The surface we are looking at belongs to a bacterial 18 kDa heat shock protein. The binder covers a patch of strands and neighbouring loops, where isoleucines and valines lie beside exposed strand backbone and several charged side chains.

Here is the target: MNYQSQGLNPTKKSDEIHLEEGLLSVDIYVKDNEIIIVSPIAGASKENIEILLQDDILVIKGERLPPEEIKEAQSQKKECYWGPFSRSIVLPRDADKANIRAFYENGVLMIRIPKTSSSEGAKKIIIE

And here is our starting design, a 63-residue minibinder with three helices: QIIYENNLTFEEYRVILRRIFERMRREYPGYPIGLEELQEEFRREGLDVSKELIFDLAVAYLQ

Here is the predicted structure of the unmutated complex.
């Protein structure tokens, strides 16, 4: 008898619809002229991934769906995460939010965020 | 006045988040900051805060 499960019937909890989103893992790269966010998301289609910008917060949301072939199969082992996921990232102030581009190919999401030019060189004022 | 986790108000949390966020921005200028990293910084100060609270705090800070 397991001390953490005395009198408990835990299998019923695993049948409930998950109300909380899973955390989407991301790798973030910072280059001189851009920020690149990379996330492998197997099991999501492009139509099930949503990328929103709320203020300066980039929100990535989506859902990983298992193959239809297992719809009526009996599960022996469940270790993968299937269900909704999200990640929220505050962009730096020099992020060019108007020119964010997202790419999804081979189950990998890539978001490229240009940085605004920080050229603070002298501005030439023309005398007429 | 609403009391949140760790018996703190939202305004008290805003003060803490501002301090942490400003520190991270100084250490890594121009870098994006994930909300999970903010959550971890709170945990280092003994405060276990939810993702929902961190999001609300970040929104309030950015406005």

Every structure and binding outcome here is computed rather than measured.

At the outset, binder I33 and L35 form backbone hydrogen bonds with target V90 and S88. Binder Y31 and P32 rest on nearby hydrophobic residues, while the third helix covers target I57. Each variant is made from the best design so far, which we call the parent.

## Variant 1: G34T

Binder G34, in the loop before the second helix, only grazes target S88 and I89. With G34T, predicted binding is far better than the parent's, so we carry it forward. The threonine also brushes target I28 and R87, while binder E37 loses its salt bridge to R87. Such light contacts hardly explain the gain. Perhaps replacing flexible glycine with a beta-branched residue steadies the extended backbone between the two hydrogen-bonding positions.

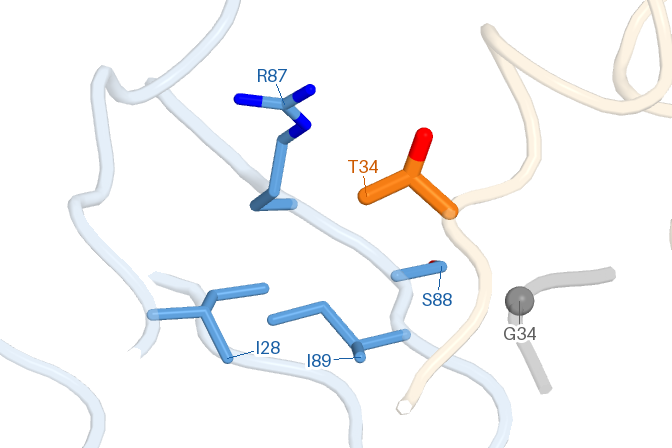
G34T is shown with the old residue in gray, the new side chain in orange, and target I28, R87, S88 and I89 in blue. These views use one predicted model apiece and draw its polar contacts as dashes; only those that persist from model to model count as bonds in the text.

## Variant 2: I3L, Y4R, P32L, E36W

Binder I3 and Y4 have no lasting target contact. P32 nestles against target I28, I35 and P92, and binder E36 touches target L23 and forms a salt bridge with R87. The call here is that predicted binding is sharply down. No reliable bound arrangement emerges. Losing the proline's fit or the salt bridge could be responsible, but we cannot separate them.

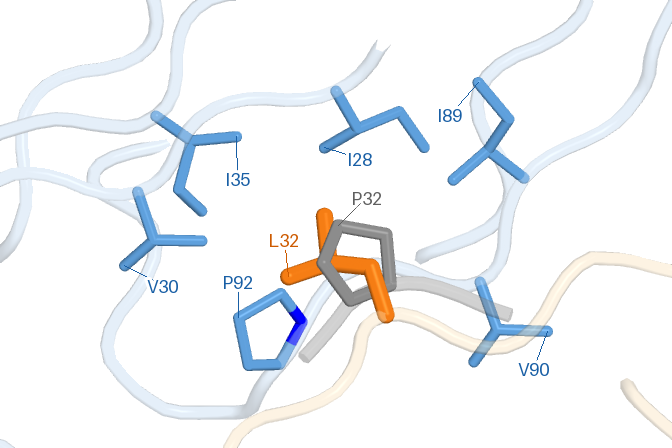
P32L is shown among target I28, V30, I35 and P92.

## Variant 3: F21L, E36M, F55Q, V59N

Binder F21 rests on target V90, and E36 pairs with target R87. Binder F55 covers target Q54, I57 and V59, while the binder's own V59 skims target D55 and I57. Once these substitutions are introduced, the binder is predicted to be much weaker and cannot be placed with confidence. Removing a charge pair and hydrophobic surface together may be too costly.

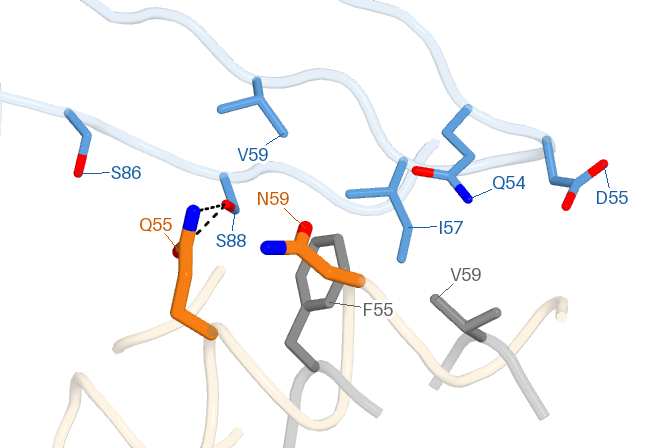
Binder F55Q and V59N appear beside target Q54, D55, I57 and V59.

## Variant 4: I33L

Binder I33 bonds through its backbone to target V90. Probably, going by the prediction, I33L leaves the binder holding less tightly. The hydrogen bond survives, and binder T34 now leans on target R87, so the contacts do not explain the loss. Isoleucine's beta branch, which leucine lacks, may favor the extended shape needed alongside a strand.

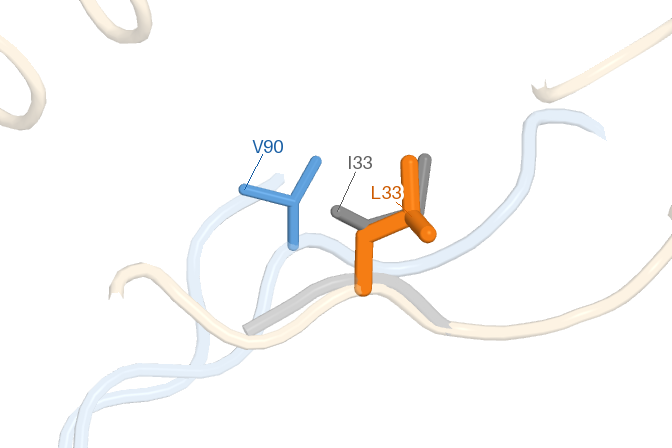
I33L is shown next to target V90.

## Variant 5: N6S, I33L, L35N, Y61Q

Binder N6 makes no stable contact, and Y61 just reaches target R93. Binder I33 and L35 supply the backbone bonds, with L35 also lying against target S88. This variant gives a large predicted loss of affinity, with no dependable binding geometry. I33L is unfavorable alone, and a polar residue at position 35 may add to the cost.

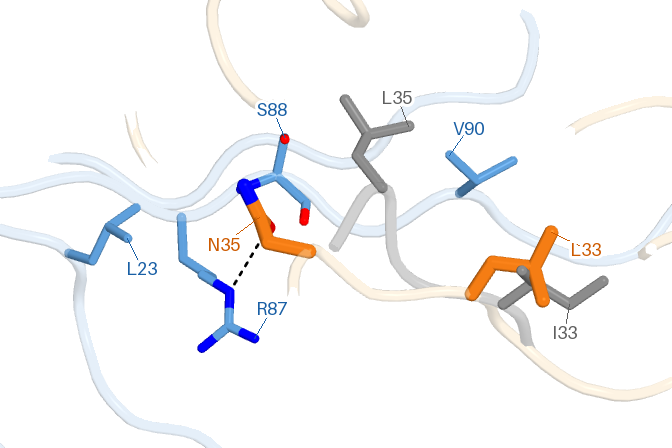
L35N and I33L appear with target L23, R87, S88 and V90.

## Variant 6: I3A, Y31M, F55W, L62N

Binder I3 is outside the interface, and Y31 touches target V30. Binder F55 covers target Q54, I57 and V59, and L62 covers target D56, I57 and V90. As for this combination, modelled binding suffers. The methionine keeps target V30, and the tryptophan trades target Q54 for S88. The asparagine hydrogen-bonds to target D56 but gives up I57 and V90. That lost hydrophobic contact is a plausible cause, though it is not isolated.

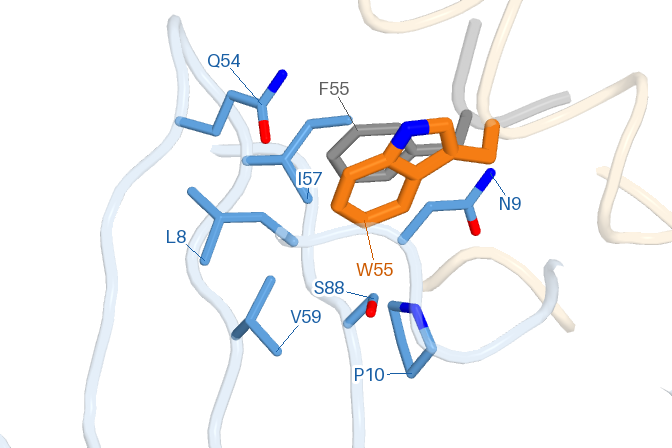
F55W is shown with target residues including Q54, I57, V59 and S88.

## Variant 7: I3V, F21L, G30R, A58S

Binder I3 has no regular partner, F21 meets target V90, and A58 grazes target I57. Binder G30 lightly touches target V30, I35, P92, D94 and K115. Against the parent, predicted binding is far worse, and no convincing complex forms in the model. Arginine may crowd a loop position suited to glycine, although the other substitutions could contribute.

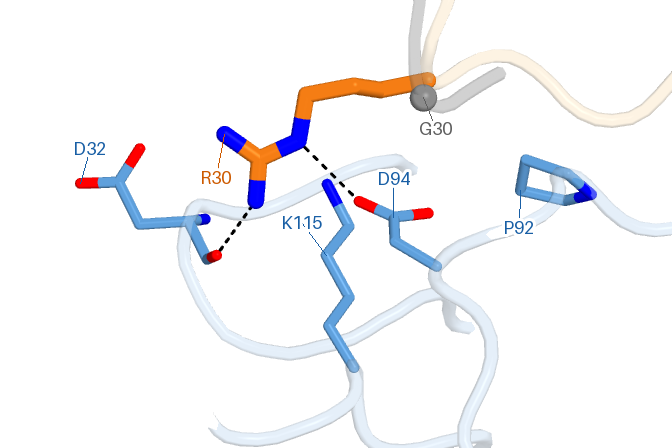
G30R appears near target D32, P92, D94 and K115.

## Variant 8: L62F

Binder L62, at the end of the third helix, lies against target D56, I57 and V90. Here is the call for L62F: predicted binding is up, and this becomes the parent. Phenylalanine keeps those partners and adds target D55, although binder F55 loses target I57. The broader ring probably covers this patch more fully.

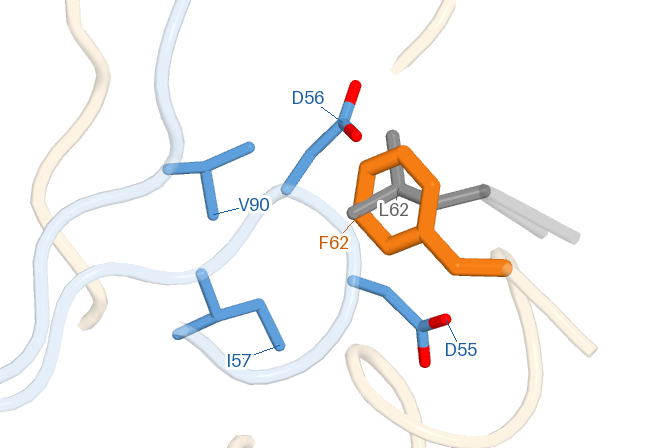
L62F is shown against target D55, D56, I57 and V90.

## Variant 9: E36P

Binder E36, early in the second helix, touches target L23 and pairs its charge with target R87. Once E36P is introduced, we expect a much weaker binder. Proline scarcely reaches either partner, and neighbouring binder L35 loses its backbone bond to target S88. The likely cost is twofold: the salt bridge disappears, and the rigid ring disturbs the adjacent backbone.

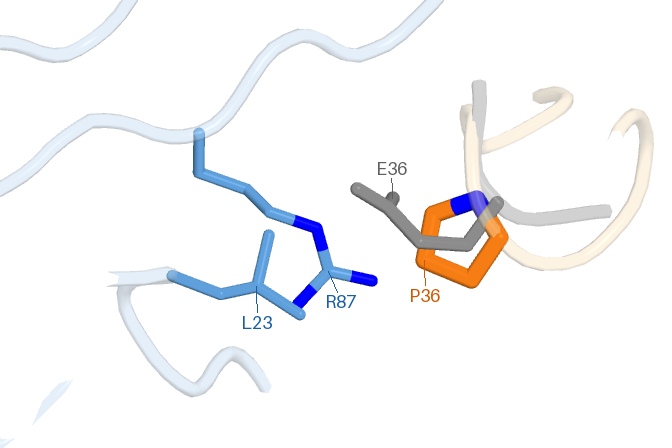
E36P appears beside target L23 and R87.

## Variant 10: E52S

Binder E52 sits in the third helix without a lasting target contact. E52S probably leaves the modelled binder holding about as tightly, and the parent stays. Serine finds no partner either, which presumably explains the indifference.

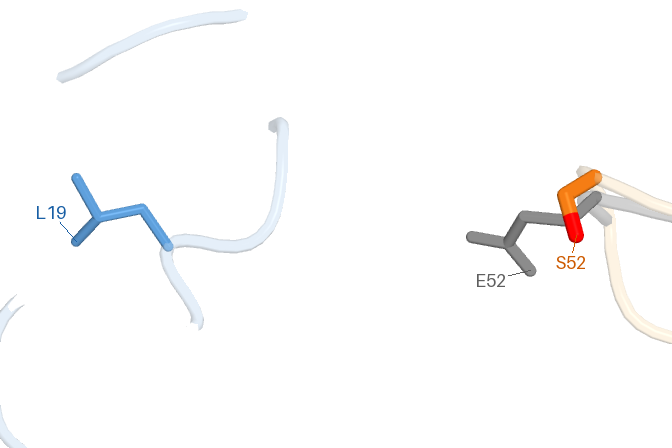
E52S is shown with target L19.

## Variant 11: N7G, P32A, R44K, I54T

Of these binder residues, only P32 engages the target, at I28, I35 and P92. The variant brings a large loss in predicted affinity. Alanine retains only target I28. Elsewhere, binder F62 loses target I57, while F55 gains target Q54 and I57. Proline's ring probably provides both fit and loop rigidity, though the other substitutions might affect the binder's fold.

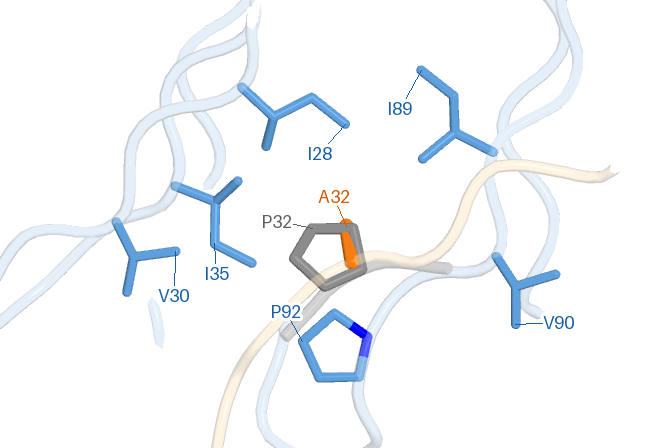
P32A appears among target I28, V30, I35 and P92.

## Variant 12: I33L

We return to binder I33 and its backbone bond with target V90, now in a parent carrying F62. On the matter of I33L, predicted binding suffers. That bond persists, but binder G30 loses a backbone hydrogen bond to target K115, and target I57 passes from binder F62 to F55. Again, leucine may subtly reshape the loop.

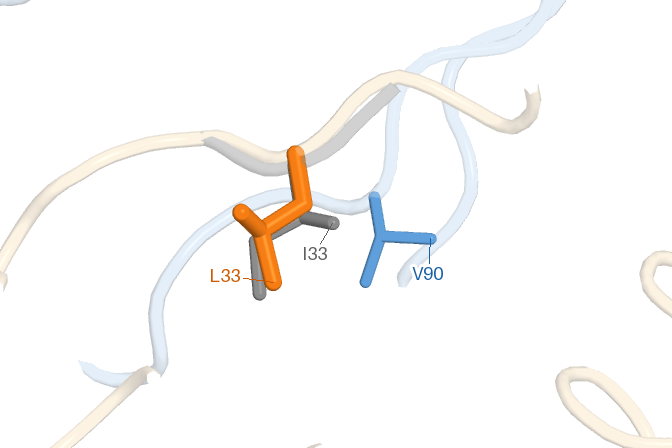
I33L is shown beside target V90.

## Variant 13: Q1S, I3L, Y28N, A58V

Binder Q1, I3 and Y28 lie in loops with no persistent target contact, while A58, in the third helix, just brushes target I57. Compared with the parent, computed binding is better, and all four substitutions go forward. Valine settles against target I57 and V90. Binder F55 regains target Q54 and I57, while F62 lets go of target I57. Filling a hydrophobic gap is an attractive explanation, but A58V is not tested alone.

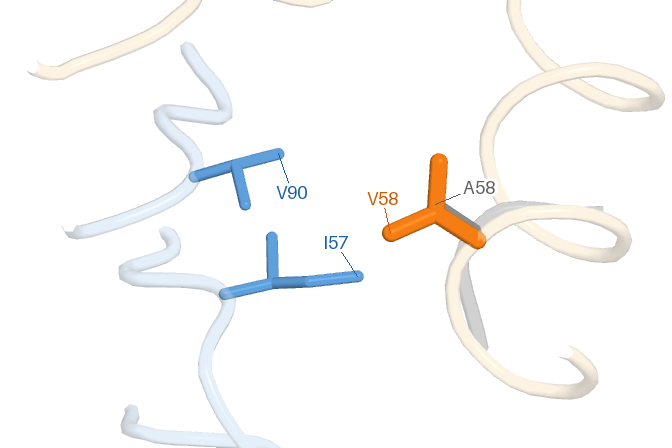
A58V is shown with target I57 and V90, with the old binder laid onto the new pose.

## Variant 14: E22D

Binder E22, in the first helix, has no regular target partner. The call for E22D is that predicted binding is essentially flat, so we keep the parent. Aspartate preserves the charge and also stays clear of the target, presumably leaving little to change.

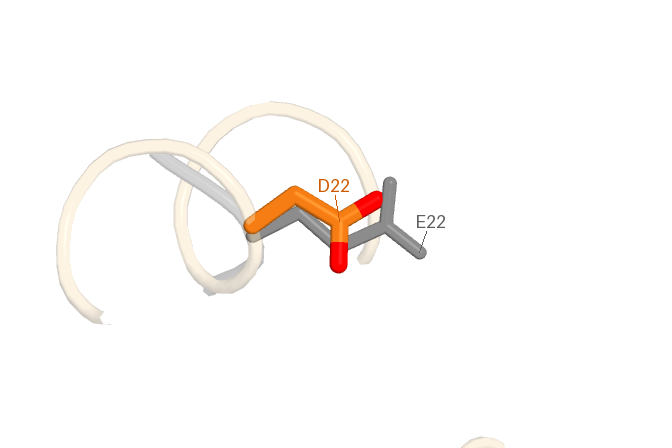
E22D is shown with no target residue close enough to draw.

## Variant 15: F21V, R25K, I33L, F62L

Binder F21 and I33 both engage target V90, and R25 lies against the similarly charged target R93. Binder F62 covers target D55, D56 and V90. With these substitutions in place, the binder is predicted to be far weaker, and it shifts on the target. The backbone bond and the like-charge neighbour remain, but valine loses contact and binder L62 keeps only target D56. Shrinking both aromatics around target V90 probably compounds the cost of I33L.

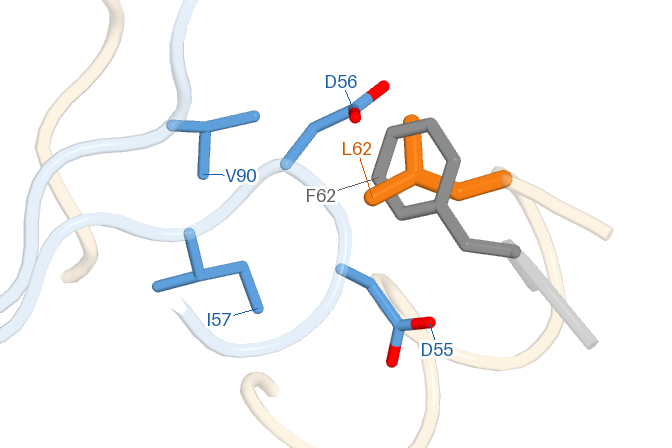
F62L appears with target D55, D56, I57 and V90.

## Variant 16: I33V, K51I, F55S, V58L

Binder I33 bonds to target V90, and K51 grazes target L23. Binder F55 covers target Q54, I57 and V59, and V58 meets target I57 and V90. These substitutions probably leave modelled binding about as tight, and the parent stays.

Valine keeps the backbone bond, positions 51 and 55 lose contact, and leucine retains only target V90. However, binder R25 gains a salt bridge to target D56 and a hydrogen bond to the backbone of target L91, while F62 recovers target I57. These gains may offset the missing ring. Notice, too, that valine preserves the beta branch at position 33.

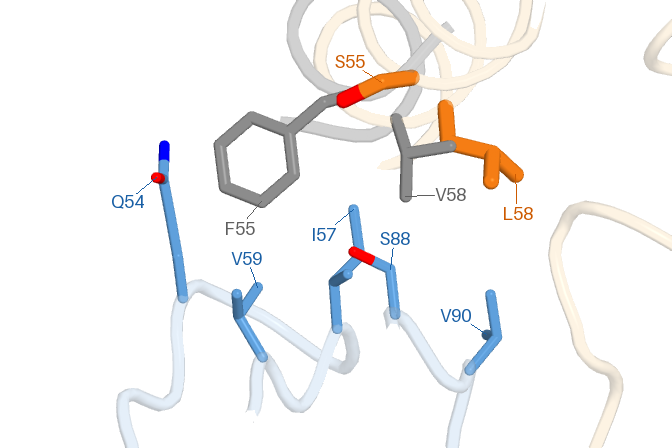
F55S and V58L are shown with target Q54, I57, V59, S88 and V90.

## Variant 17: E37D

Binder E37, in the second helix, has no stable target contact in this parent. E37D gives roughly equal predicted affinity and is not carried forward. Aspartate makes no contact either, and binder F55 loses target Q54, apparently at little cost.

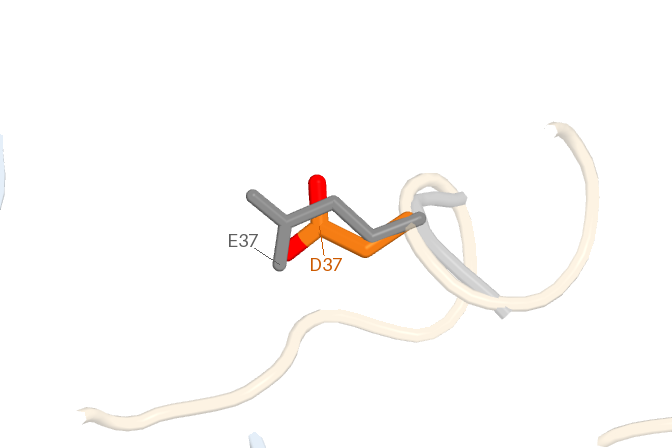
E37D is shown without target residues, as none is near enough.

## Variant 18: P32F, E36S, D48S, Q63K

Binder P32 sits against target I28, I35 and P92, and E36 engages target L23 and R87. Binder D48 has no steady partner, and Q63 skims target D55. For this set, predicted binding suffers badly, and the binder finds no trustworthy placement. As in variant 2, a bulkier residue replaces the proline while the salt-bridging charge disappears, and either could be responsible.

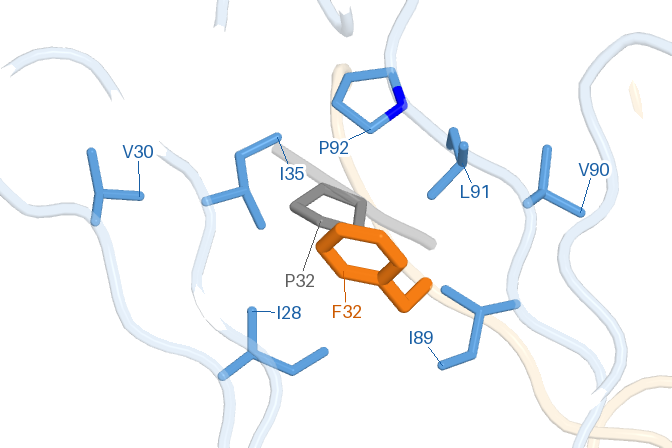
P32F appears among target residues including I28, I35, V90 and P92.

## What this target wants

The best design overall is variant 13, predicted to bind far better than the start. It carries Q1S, I3L, Y28N, G34T, A58V and L62F.

Here is its sequence: SILYENNLTFEEYRVILRRIFERMRRENPGYPITLEELQEEFRREGLDVSKELIFDLVVAYFQ

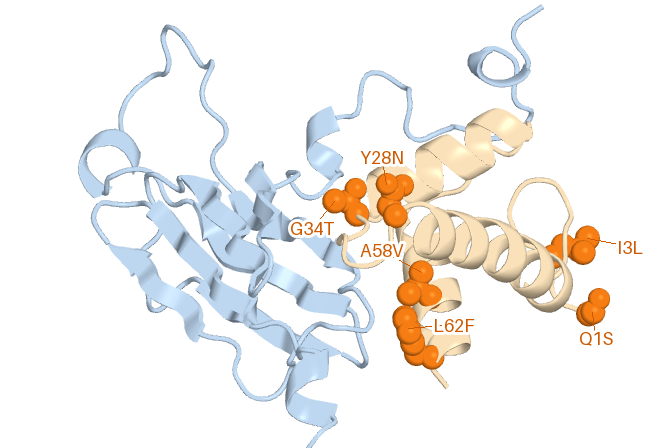
The whole final complex is shown with the target in pale blue, the binder in pale orange, and side chains that differ from the start as orange spheres.

The predictions favor, first, a binder segment that lies along the target's strand, with positions 33 and 35 bonding to the backbone of target V90 and S88. They favor proline at 32, a beta-branched residue at 33 and threonine at 34. Leucine at 35 and glutamate at 36, which pairs with target R87, are worth keeping, although the evidence for positions 32 and 35 comes only from combined substitutions.

Second, they favor hydrophobic cover over target I57 and V90: phenylalanine at binder position 62 and, less certainly, phenylalanine at 21 and valine at 58. Binder F55 joins this patch but appears replaceable when other contacts compensate. The single substitutions at binder positions 22, 37 and 52 make little difference.

The clearest things to avoid, by these predictions, are leucine at 33 and proline at 36. Be wary also of replacing the proline at 32, or of shrinking the aromatic side chains that surround target V90.